# Nanobody variants against a Rieske protein

The target was a Rieske (2Fe-2S) protein from Actinomycetota, possibly a single domain of it: MSTDNMVDVARAGDLAPNSALKVEVEGHDIALVRCDDGVFAIGNRCSHADVDLSEGEVDGCALECWLHGSQFDLRTGQPLSLPALEPVPTYRVEIVGGGDDARILIDPTPQPTAAHE

The starting nanobody, numbered sequentially along its chain, was: QVQLVESGGGLVQAGGSLRLSCAASGFTISNYLMGWYRQAPGKEREFVAAIHRSGRSTYYADSVKGRFTISRDNAKNTVYLQMNSLKPEDTAVYYCAVRLSRSYWDEEGADYWGQGTQVTVSS

Computed backbone of the complex, before any changes:
Amino acid sequence: MSTDNMVDVARAGDLAPNSALKVEVEGHDIALVRCDDGVFAIGNRCSHADVDLSEGEVDGCALECWLHGSQFDLRTGQPLSLPALEPVPTYRVEIVGGGDDARILIDPTPQPTAAHE
Amino acid sequence: QVQLVESGGGLVQAGGSLRLSCAASGFTISNYLMGWYRQAPGKEREFVAAIHRSGRSTYYADSVKGRFTISRDNAKNTVYLQMNSLKPEDTAVYYCAVRLSRSYWDEEGADYWGQGTQVTVSS
Repeated sequence: MSTDNMVDVARAGDLAPNSALKVEVEGHDIALVRCDDGVFAIGNRCSHADVDLSEGEVDGCALECWLHGSQFDLRTGQPLSLPALEPVPTYRVEIVGGGDDARILIDPTPQPTAAHE
Repeated sequence: QVQLVESGGGLVQAGGSLRLSCAASGFTISNYLMGWYRQAPGKEREFVAAIHRSGRSTYYADSVKGRFTISRDNAKNTVYLQMNSLKPEDTAVYYCAVRLSRSYWDEEGADYWGQGTQVTVSS
């Protein structure tokens, strides 16, 4: 797996369990999210409302928008609940190293938005 | 006992500004979504603004966007509504509100309300 397009955005220890951080990568505003299944990156703008998804609550491996409670699947970006109807983009994530000092890398090239996983 | 006490209302000419304050007691606002609603005479109470517990993310009704700013000071357990470029249609009783039971805000309402503060905008 190539890291040629990967950008170092965070230290793993700075992303608490069941939490999200806002990161900016090459003009993309991204929510970096940790859940029990791992670390994921999705677009930081809720597709239903003009608010930051990184301010939302992690519920399982979904991120809940704090406005109206739409949830988004962290792997696919698909809305899991109303009122959101449109997915958010997803980004490839890699973690390099170990423990709290590991680095979190993101490929700022959005993955296909129609992926159903 | 949860209490929300609004202040700062009054009479102001169109184009003017007011700053409303909401002092909370019986709970610590730092963990909760806070908001403002208003009710004009003869109308239903309507949503005005909400602010995330972090203080960085906010949401406004279209009718006030760009003119009103919600903010919070968790250390003072207080929420504010800065109202600029006021119009006669902003005349209403303004209510501070809190959502304690959910991690998200919606238009269905809040769990607790203050008694309100009157804002009157003369033309």

All structures and outcomes were computed rather than measured, with each change judged by its effect on a predicted interface.

## 1. R56I and Y104E

Combining R56I in CDR2 with Y104E in CDR3 left predicted binding about the same. Binder Arg56 had formed a salt bridge with target Glu55, while Tyr104 lay against target Glu64, Trp66, His68 and Gly69. The variant could not be placed reliably, so the contacts did not explain why losing a positive charge and an aromatic ring cost so little. The starting sequence remained the working design.

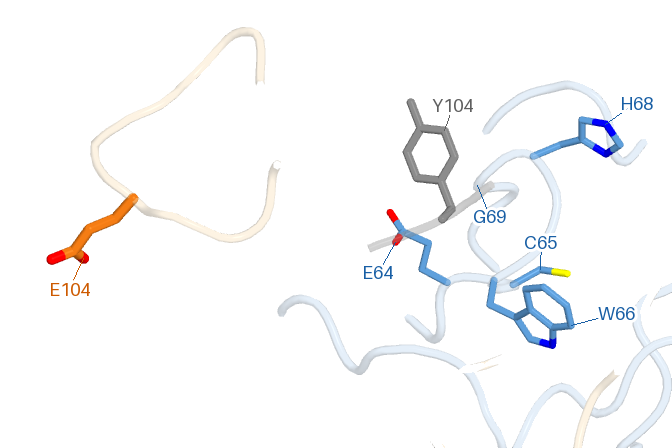
Y104E overlaid on the earlier pose, with the old side chain gray, the new one orange, and target residues including Glu64, Trp66 and His68 blue. Each close-up shows one of several predicted models, with close polar atoms joined by dashes; a bond that most other predictions lack is treated as absent in the text.

## 2. Y59R and S103M

With Y59R in CDR2 and S103M in CDR3, the modelled interaction got weaker. Binder Tyr59 had rested on target Val51 and Leu67, and Ser103 had hydrogen-bonded to target Glu64. The new pose was uncertain, but arginine may have suited that nonpolar patch poorly, and methionine lacks serine's hydroxyl. Neither change was kept.

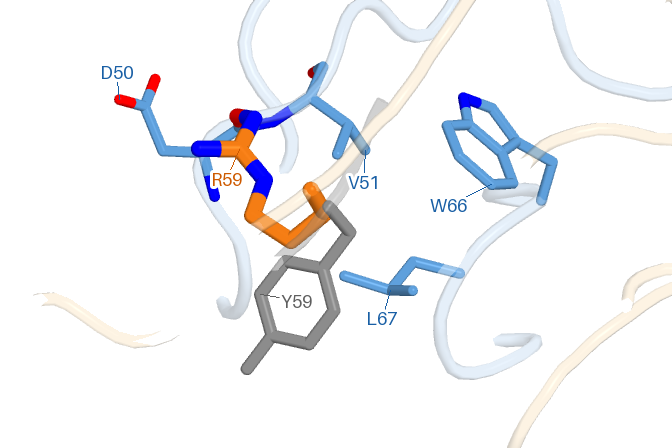
Y59R beside target Val51, Trp66 and Leu67.

## 3. S57A and Y59N

The CDR2 pair S57A and Y59N scored below the working design and was dropped. Alanine removed the hydroxyl of binder Ser57, a residue that had hydrogen-bonded to target Trp66. Asparagine offered less nonpolar surface than Tyr59 for target Val51 and Leu67. Either loss could have mattered, though no dependable pose emerged.

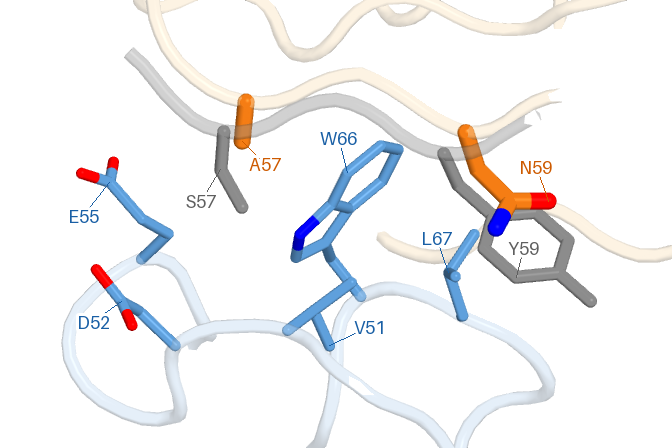
S57A and Y59N near target Val51, Glu55, Trp66 and Leu67.

## 4. R53L and S57N

R53L and S57N, both in CDR2, made little difference to predicted binding. Binder Leu53 gave up arginine's salt bridge to target Glu57 and found no lasting partner. Binder Asn57 kept the hydrogen bond to target Trp66 and added one to the backbone of target Asp52. The gain and loss may have cancelled, and the working design stood.

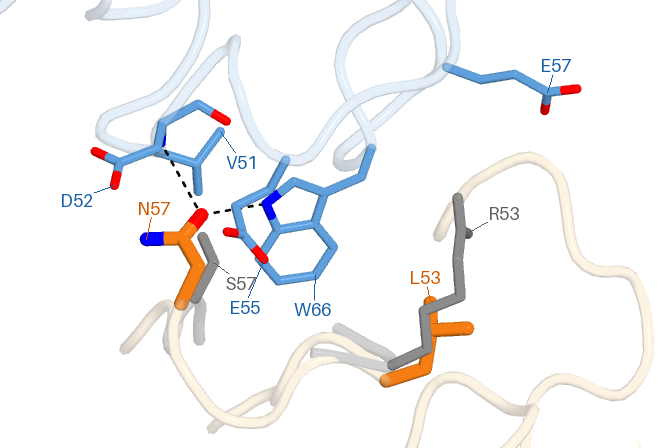
R53L and S57N with target Asp52, Glu55, Glu57 and Trp66.

## 5. R53H and T58I

A variant carrying R53H and T58I in CDR2 was less likely to bind, by the model, and was set aside. Histidine, shorter and mostly uncharged, was probably a poor substitute for binder Arg53 opposite target Glu57. Binder Thr58 had only grazed target Val51 and Trp66. Without a reliable pose, the cause stayed unclear.

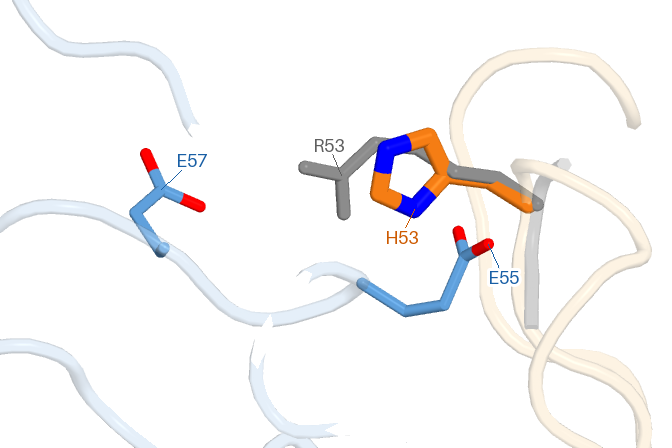
R53H overlaid on the earlier pose near target Glu55 and Glu57.

## 6. L33N, S57N, W105F and E107P

L33N in CDR1, S57N in CDR2, and W105F and E107P in CDR3 together made predicted binding much stronger. This variant became the working design.

Binder Asn33 touched target Trp66, as leucine had. Asn57, whose amide can both donate and accept hydrogen bonds, retained serine's bond to Trp66 and added bonds to the side chain and backbone of target Asp52. Binder Phe105 lay against Trp66 and kept its backbone bond to that residue, but lost the one to target His68. Pro107 exchanged glutamate's hydrogen bond to His68 for close contact with both His68 and target Leu67.

Proline may have stiffened CDR3 while removing a negative charge facing an acidic target, but no single change could be credited.

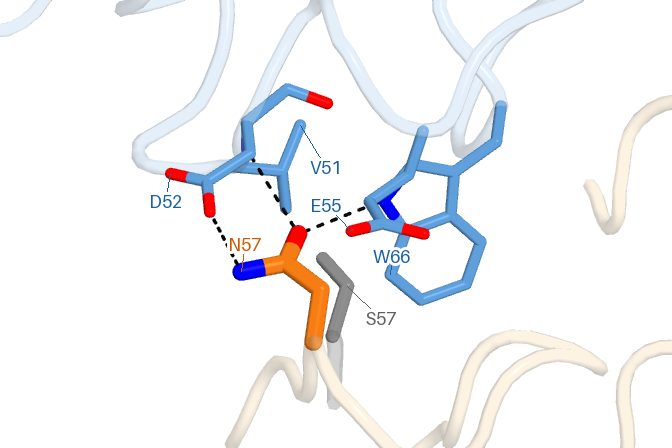
S57N among target Val51, Asp52, Glu55 and Trp66.

## 7. N33L and N57S

The reversions N33L and N57S scored far below the working design and were discarded. Both binder asparagines had touched target Trp66, and Asn57 had also bonded to target Asp52. Although the variant's pose was unresolved, the result suggested that at least one asparagine mattered alongside the altered CDR3.

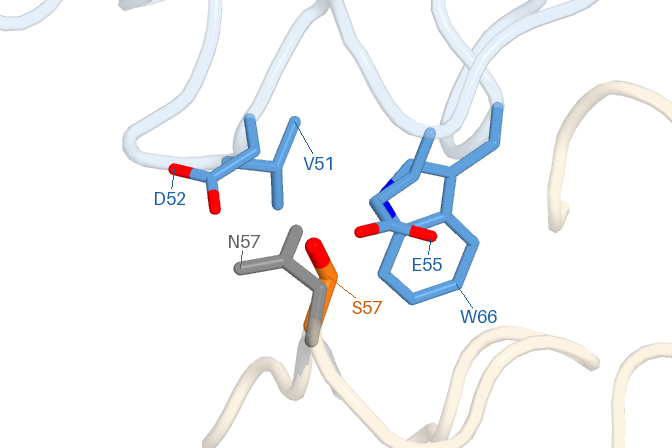
N57S overlaid on the earlier pose beside target Asp52, Glu55 and Trp66.

## 8. R53Y and F105I

R53Y with F105I made the modelled interaction much weaker. Binder Tyr53 lost the salt bridge to target Glu57 and made no persistent contact. Ile105 still touched target Trp66 and formed backbone bonds to it and Leu67, but binder Asn57 lost a hydrogen bond to target Asp52, and Asp106 lost its backbone bond to Leu67. The branched side chain may have shifted CDR3, or the missing charge may have mattered. Neither change was retained.

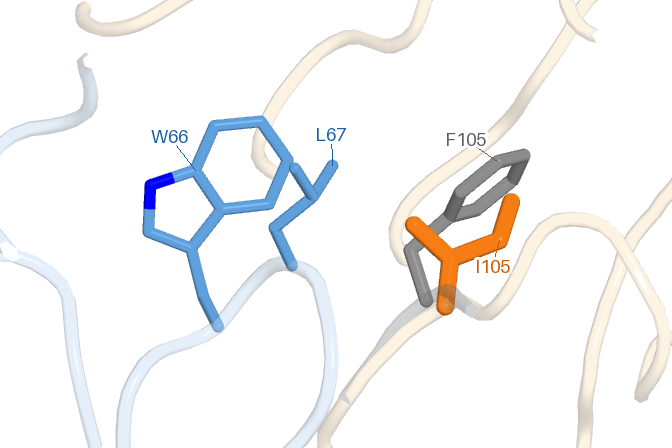
F105I next to target Trp66 and Leu67.

## 9. H52M and Y59V

After H52M and Y59V in CDR2, predicted binding was far weaker, and the working design was unchanged. Binder His52 had hydrogen-bonded to target Glu55 and touched Trp66, while Tyr59 covered target Ala49, Val51 and Leu67. The model gave no firm placement. Methionine may have fitted poorly, or valine may have been too short to span the patch.

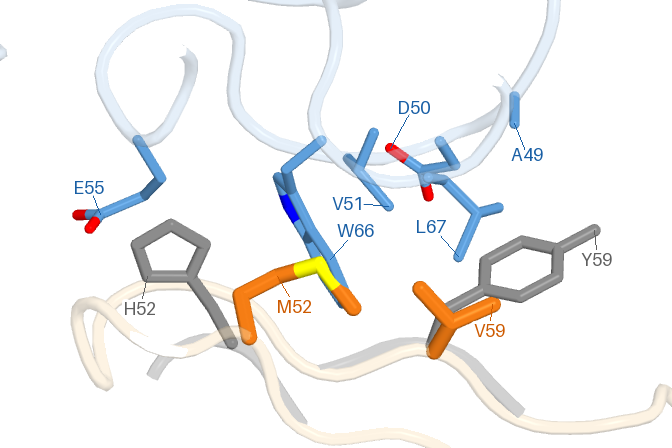
H52M and Y59V overlaid on the earlier pose with target Ala49, Val51, Glu55, Trp66 and Leu67.

## 10. Y104K and D106T

The CDR3 changes Y104K and D106T left the nanobody much less likely to bind, by the model, and were abandoned. Binder Tyr104 had lain along the target stretch from Trp66 to Gly69, and Asp106 had made a backbone bond to Leu67. Losing the flat ring or altering the loop's shape could have disturbed this fit, but the new pose was too uncertain to tell.

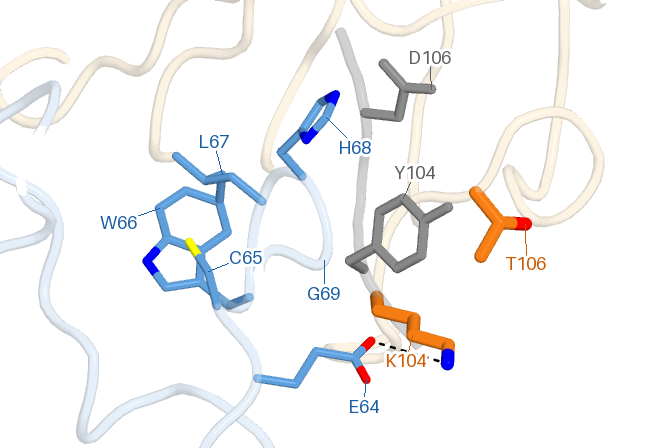
Y104K and D106T by target Trp66, Leu67, His68 and Gly69.

## 11. H52A and Y59F

With H52A and Y59F in CDR2, the modelled interaction got stronger, and both entered the working design. Binder Ala52 still touched target Glu55 and Trp66, despite losing histidine's hydrogen bonds to Glu55. Phe59 covered target Ala49, Val51 and Leu67 as tyrosine had, suggesting that the hydroxyl was dispensable. Target Glu57 gained a hydrogen bond from binder Ser103 and lost its salt bridge with Arg53. The contacts did not clearly explain the gain, though reduced crowding may have helped.

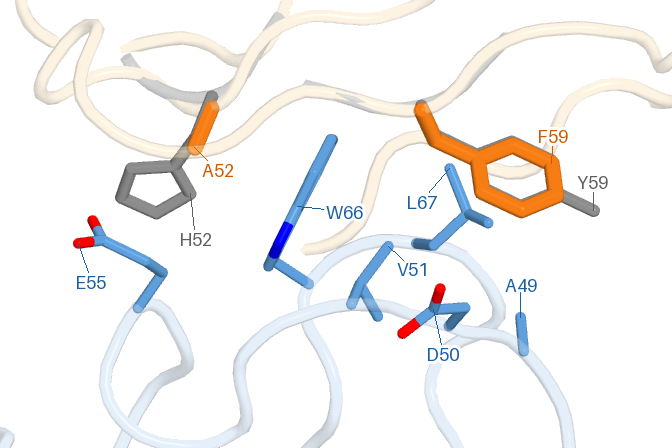
H52A and Y59F with target Ala49, Val51, Glu55, Trp66 and Leu67.

## 12. I51L and Y104F

I51L in CDR2 and Y104F in CDR3 scored far below the working design and went no further. Binder Ile51 had only brushed target Trp66, whereas Tyr104 had rested along target Trp66 to Gly69. Neither these contacts nor the uncertain new pose explained so large a drop from such conservative changes.

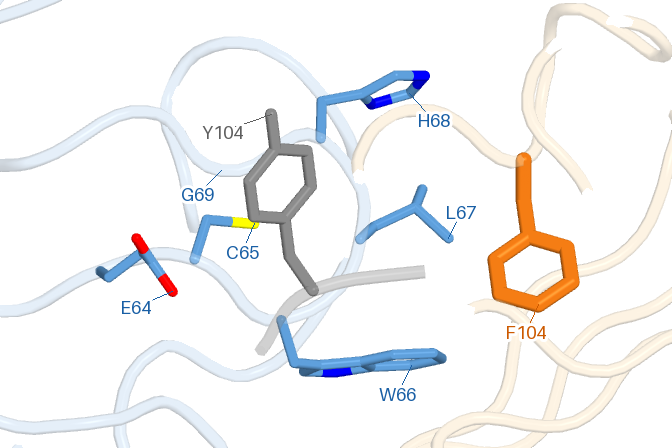
Y104F overlaid on the earlier pose near target Glu64, Trp66, His68 and Gly69.

## 13. A52F and S103L

Predicted binding fell sharply with A52F and S103L, which were not adopted. Binder Ala52 had sat against target Glu55 and Trp66, where a phenyl ring may have been too bulky. Leucine's side chain could not reproduce the hydrogen bonds from binder Ser103 to target Glu57 and Glu64. No trustworthy pose was available to test either explanation.

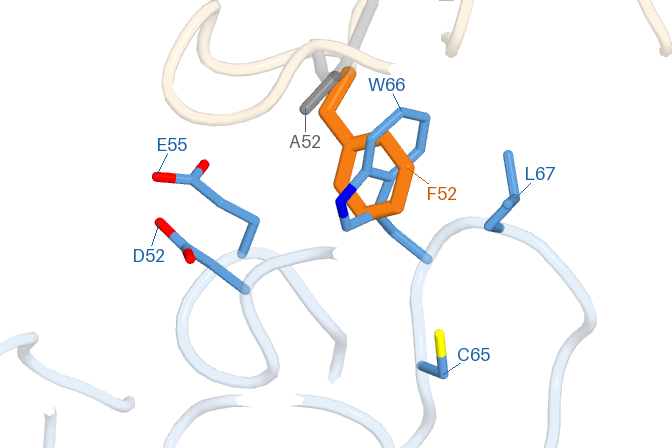
A52F overlaid on the earlier pose beside target Asp52, Glu55 and Trp66.

## 14. S54H, F59M, Y104F and P107I

Together, S54H, F59M, Y104F and P107I made the modelled interaction far weaker, so the working design stayed. The changes affected binder Ser54's hydrogen bond to target Glu55, Phe59's cover of the nonpolar patch, and the fit of Tyr104 and Pro107 against target Leu67 and His68. The pose was indeterminate. Y104F had again accompanied a large decline, hinting at a role for the hydroxyl without isolating it.

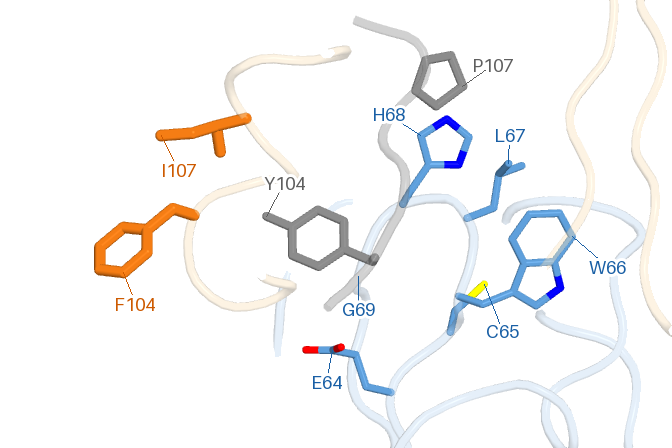
Y104F and P107I overlaid on the earlier pose with target Trp66, Leu67, His68 and Gly69.

## 15. R99N and S103R

R99N and S103R in CDR3 made the nanobody more likely to bind, by the model, and were carried forward. Binder position 99 had no lasting target contact before or after. Where Ser103 had hydrogen-bonded to target Glu57 and Glu64, Arg103 lay against Glu57 and formed salt bridges with target Asp59 and Glu64. Binder Arg53 also regained its bridge to Glu57. A long, positive side chain plausibly suited this acidic cluster, although R99N may have contributed indirectly.

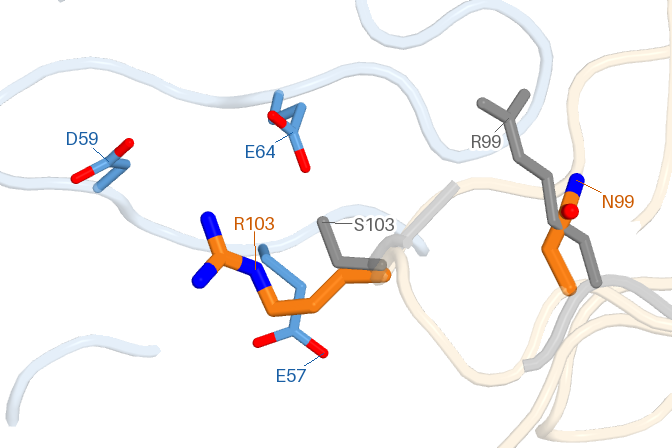
S103R and R99N with target Glu57, Asp59 and Glu64.

## 16. N57S and R103S

Restoring the serines through N57S and R103S weakened predicted binding, and both reversions were discarded. Binder Ser57 still bonded to target Trp66 and the backbone of target Asp52, but lost the bond to that aspartate's side chain. Ser103 hydrogen-bonded to target Glu64 in place of arginine's salt bridges, and binder Arg53 lost its bridge to target Glu57. The longer side chains apparently reached partners that serine could not.

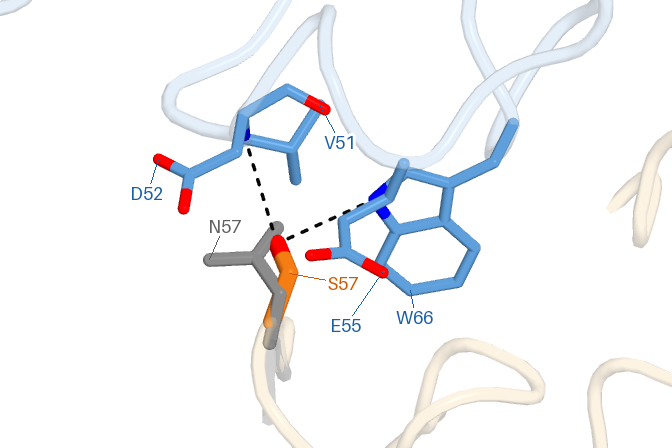
N57S near target Val51, Asp52, Glu55 and Trp66.

## 17. N33I, A50L, I51L and N57H

The combination of N33I, A50L, I51L and N57H scored far below the working design and was not kept. All these binder positions had bordered target Trp66, with Ile51 only at the margin. Larger side chains at 50 and 57 may have crowded the tryptophan or disrupted the bonds to target Asp52, but the model found no convincing pose.

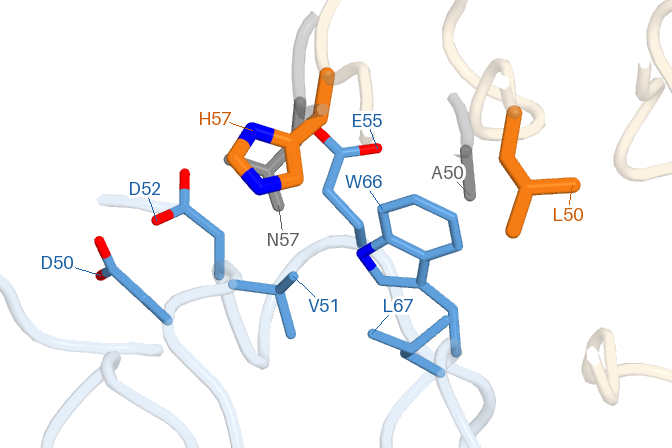
A50L and N57H beside target Asp52, Glu55, Trp66 and Leu67.

## The final design and what the predictions favored

The best design was variant 15, which carried L33N, H52A, S57N, Y59F, R99N, S103R, W105F and E107P. Its interface was confidently modelled, and its predicted binding was far stronger than at the start.

Its sequence was: QVQLVESGGGLVQAGGSLRLSCAASGFTISNYNMGWYRQAPGKEREFVAAIARSGRNTFYADSVKGRFTISRDNAKNTVYLQMNSLKPEDTAVYYCAVNLSRRYFDPEGADYWGQGTQVTVSS

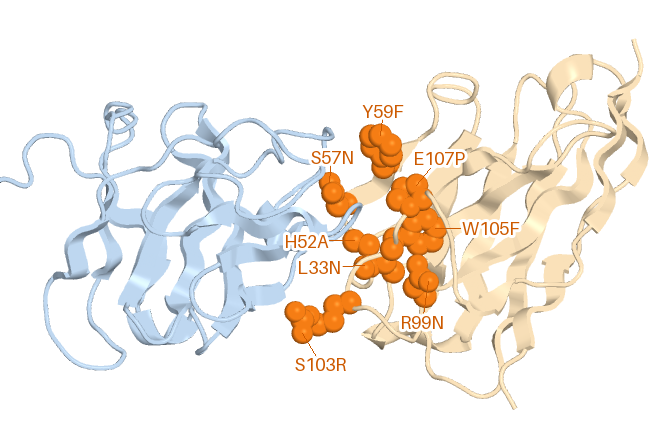
The whole final complex, with the target pale blue, the binder pale orange, and side chains that differ from the start as orange spheres.

The predictions favored a binder that surrounded target Trp66, using compact residues at 33, 50 and 52 and aromatic rings at 104 and 105. Asn57 linked that tryptophan to target Asp52, and Phe59 covered the nonpolar patch of target Ala49, Val51 and Leu67. In CDR3, the backbone at 105 and 106 bonded to target Trp66 and Leu67, while Pro107 rested against Leu67 and His68.

Opposite the target's acidic residues, the model favored positive charges and hydrogen-bond donors: binder Ser54 and Arg56 for Glu55, Arg53 for Glu57, and Arg103 for Asp59 and Glu64.

Since changes were always made in groups, the cautions were tentative. The predictions argued against added bulk at binder positions 50 and 52, nonaromatic residues at 59, nonpolar residues at 103, and replacing Tyr104 once the surrounding CDR3 had been remodelled.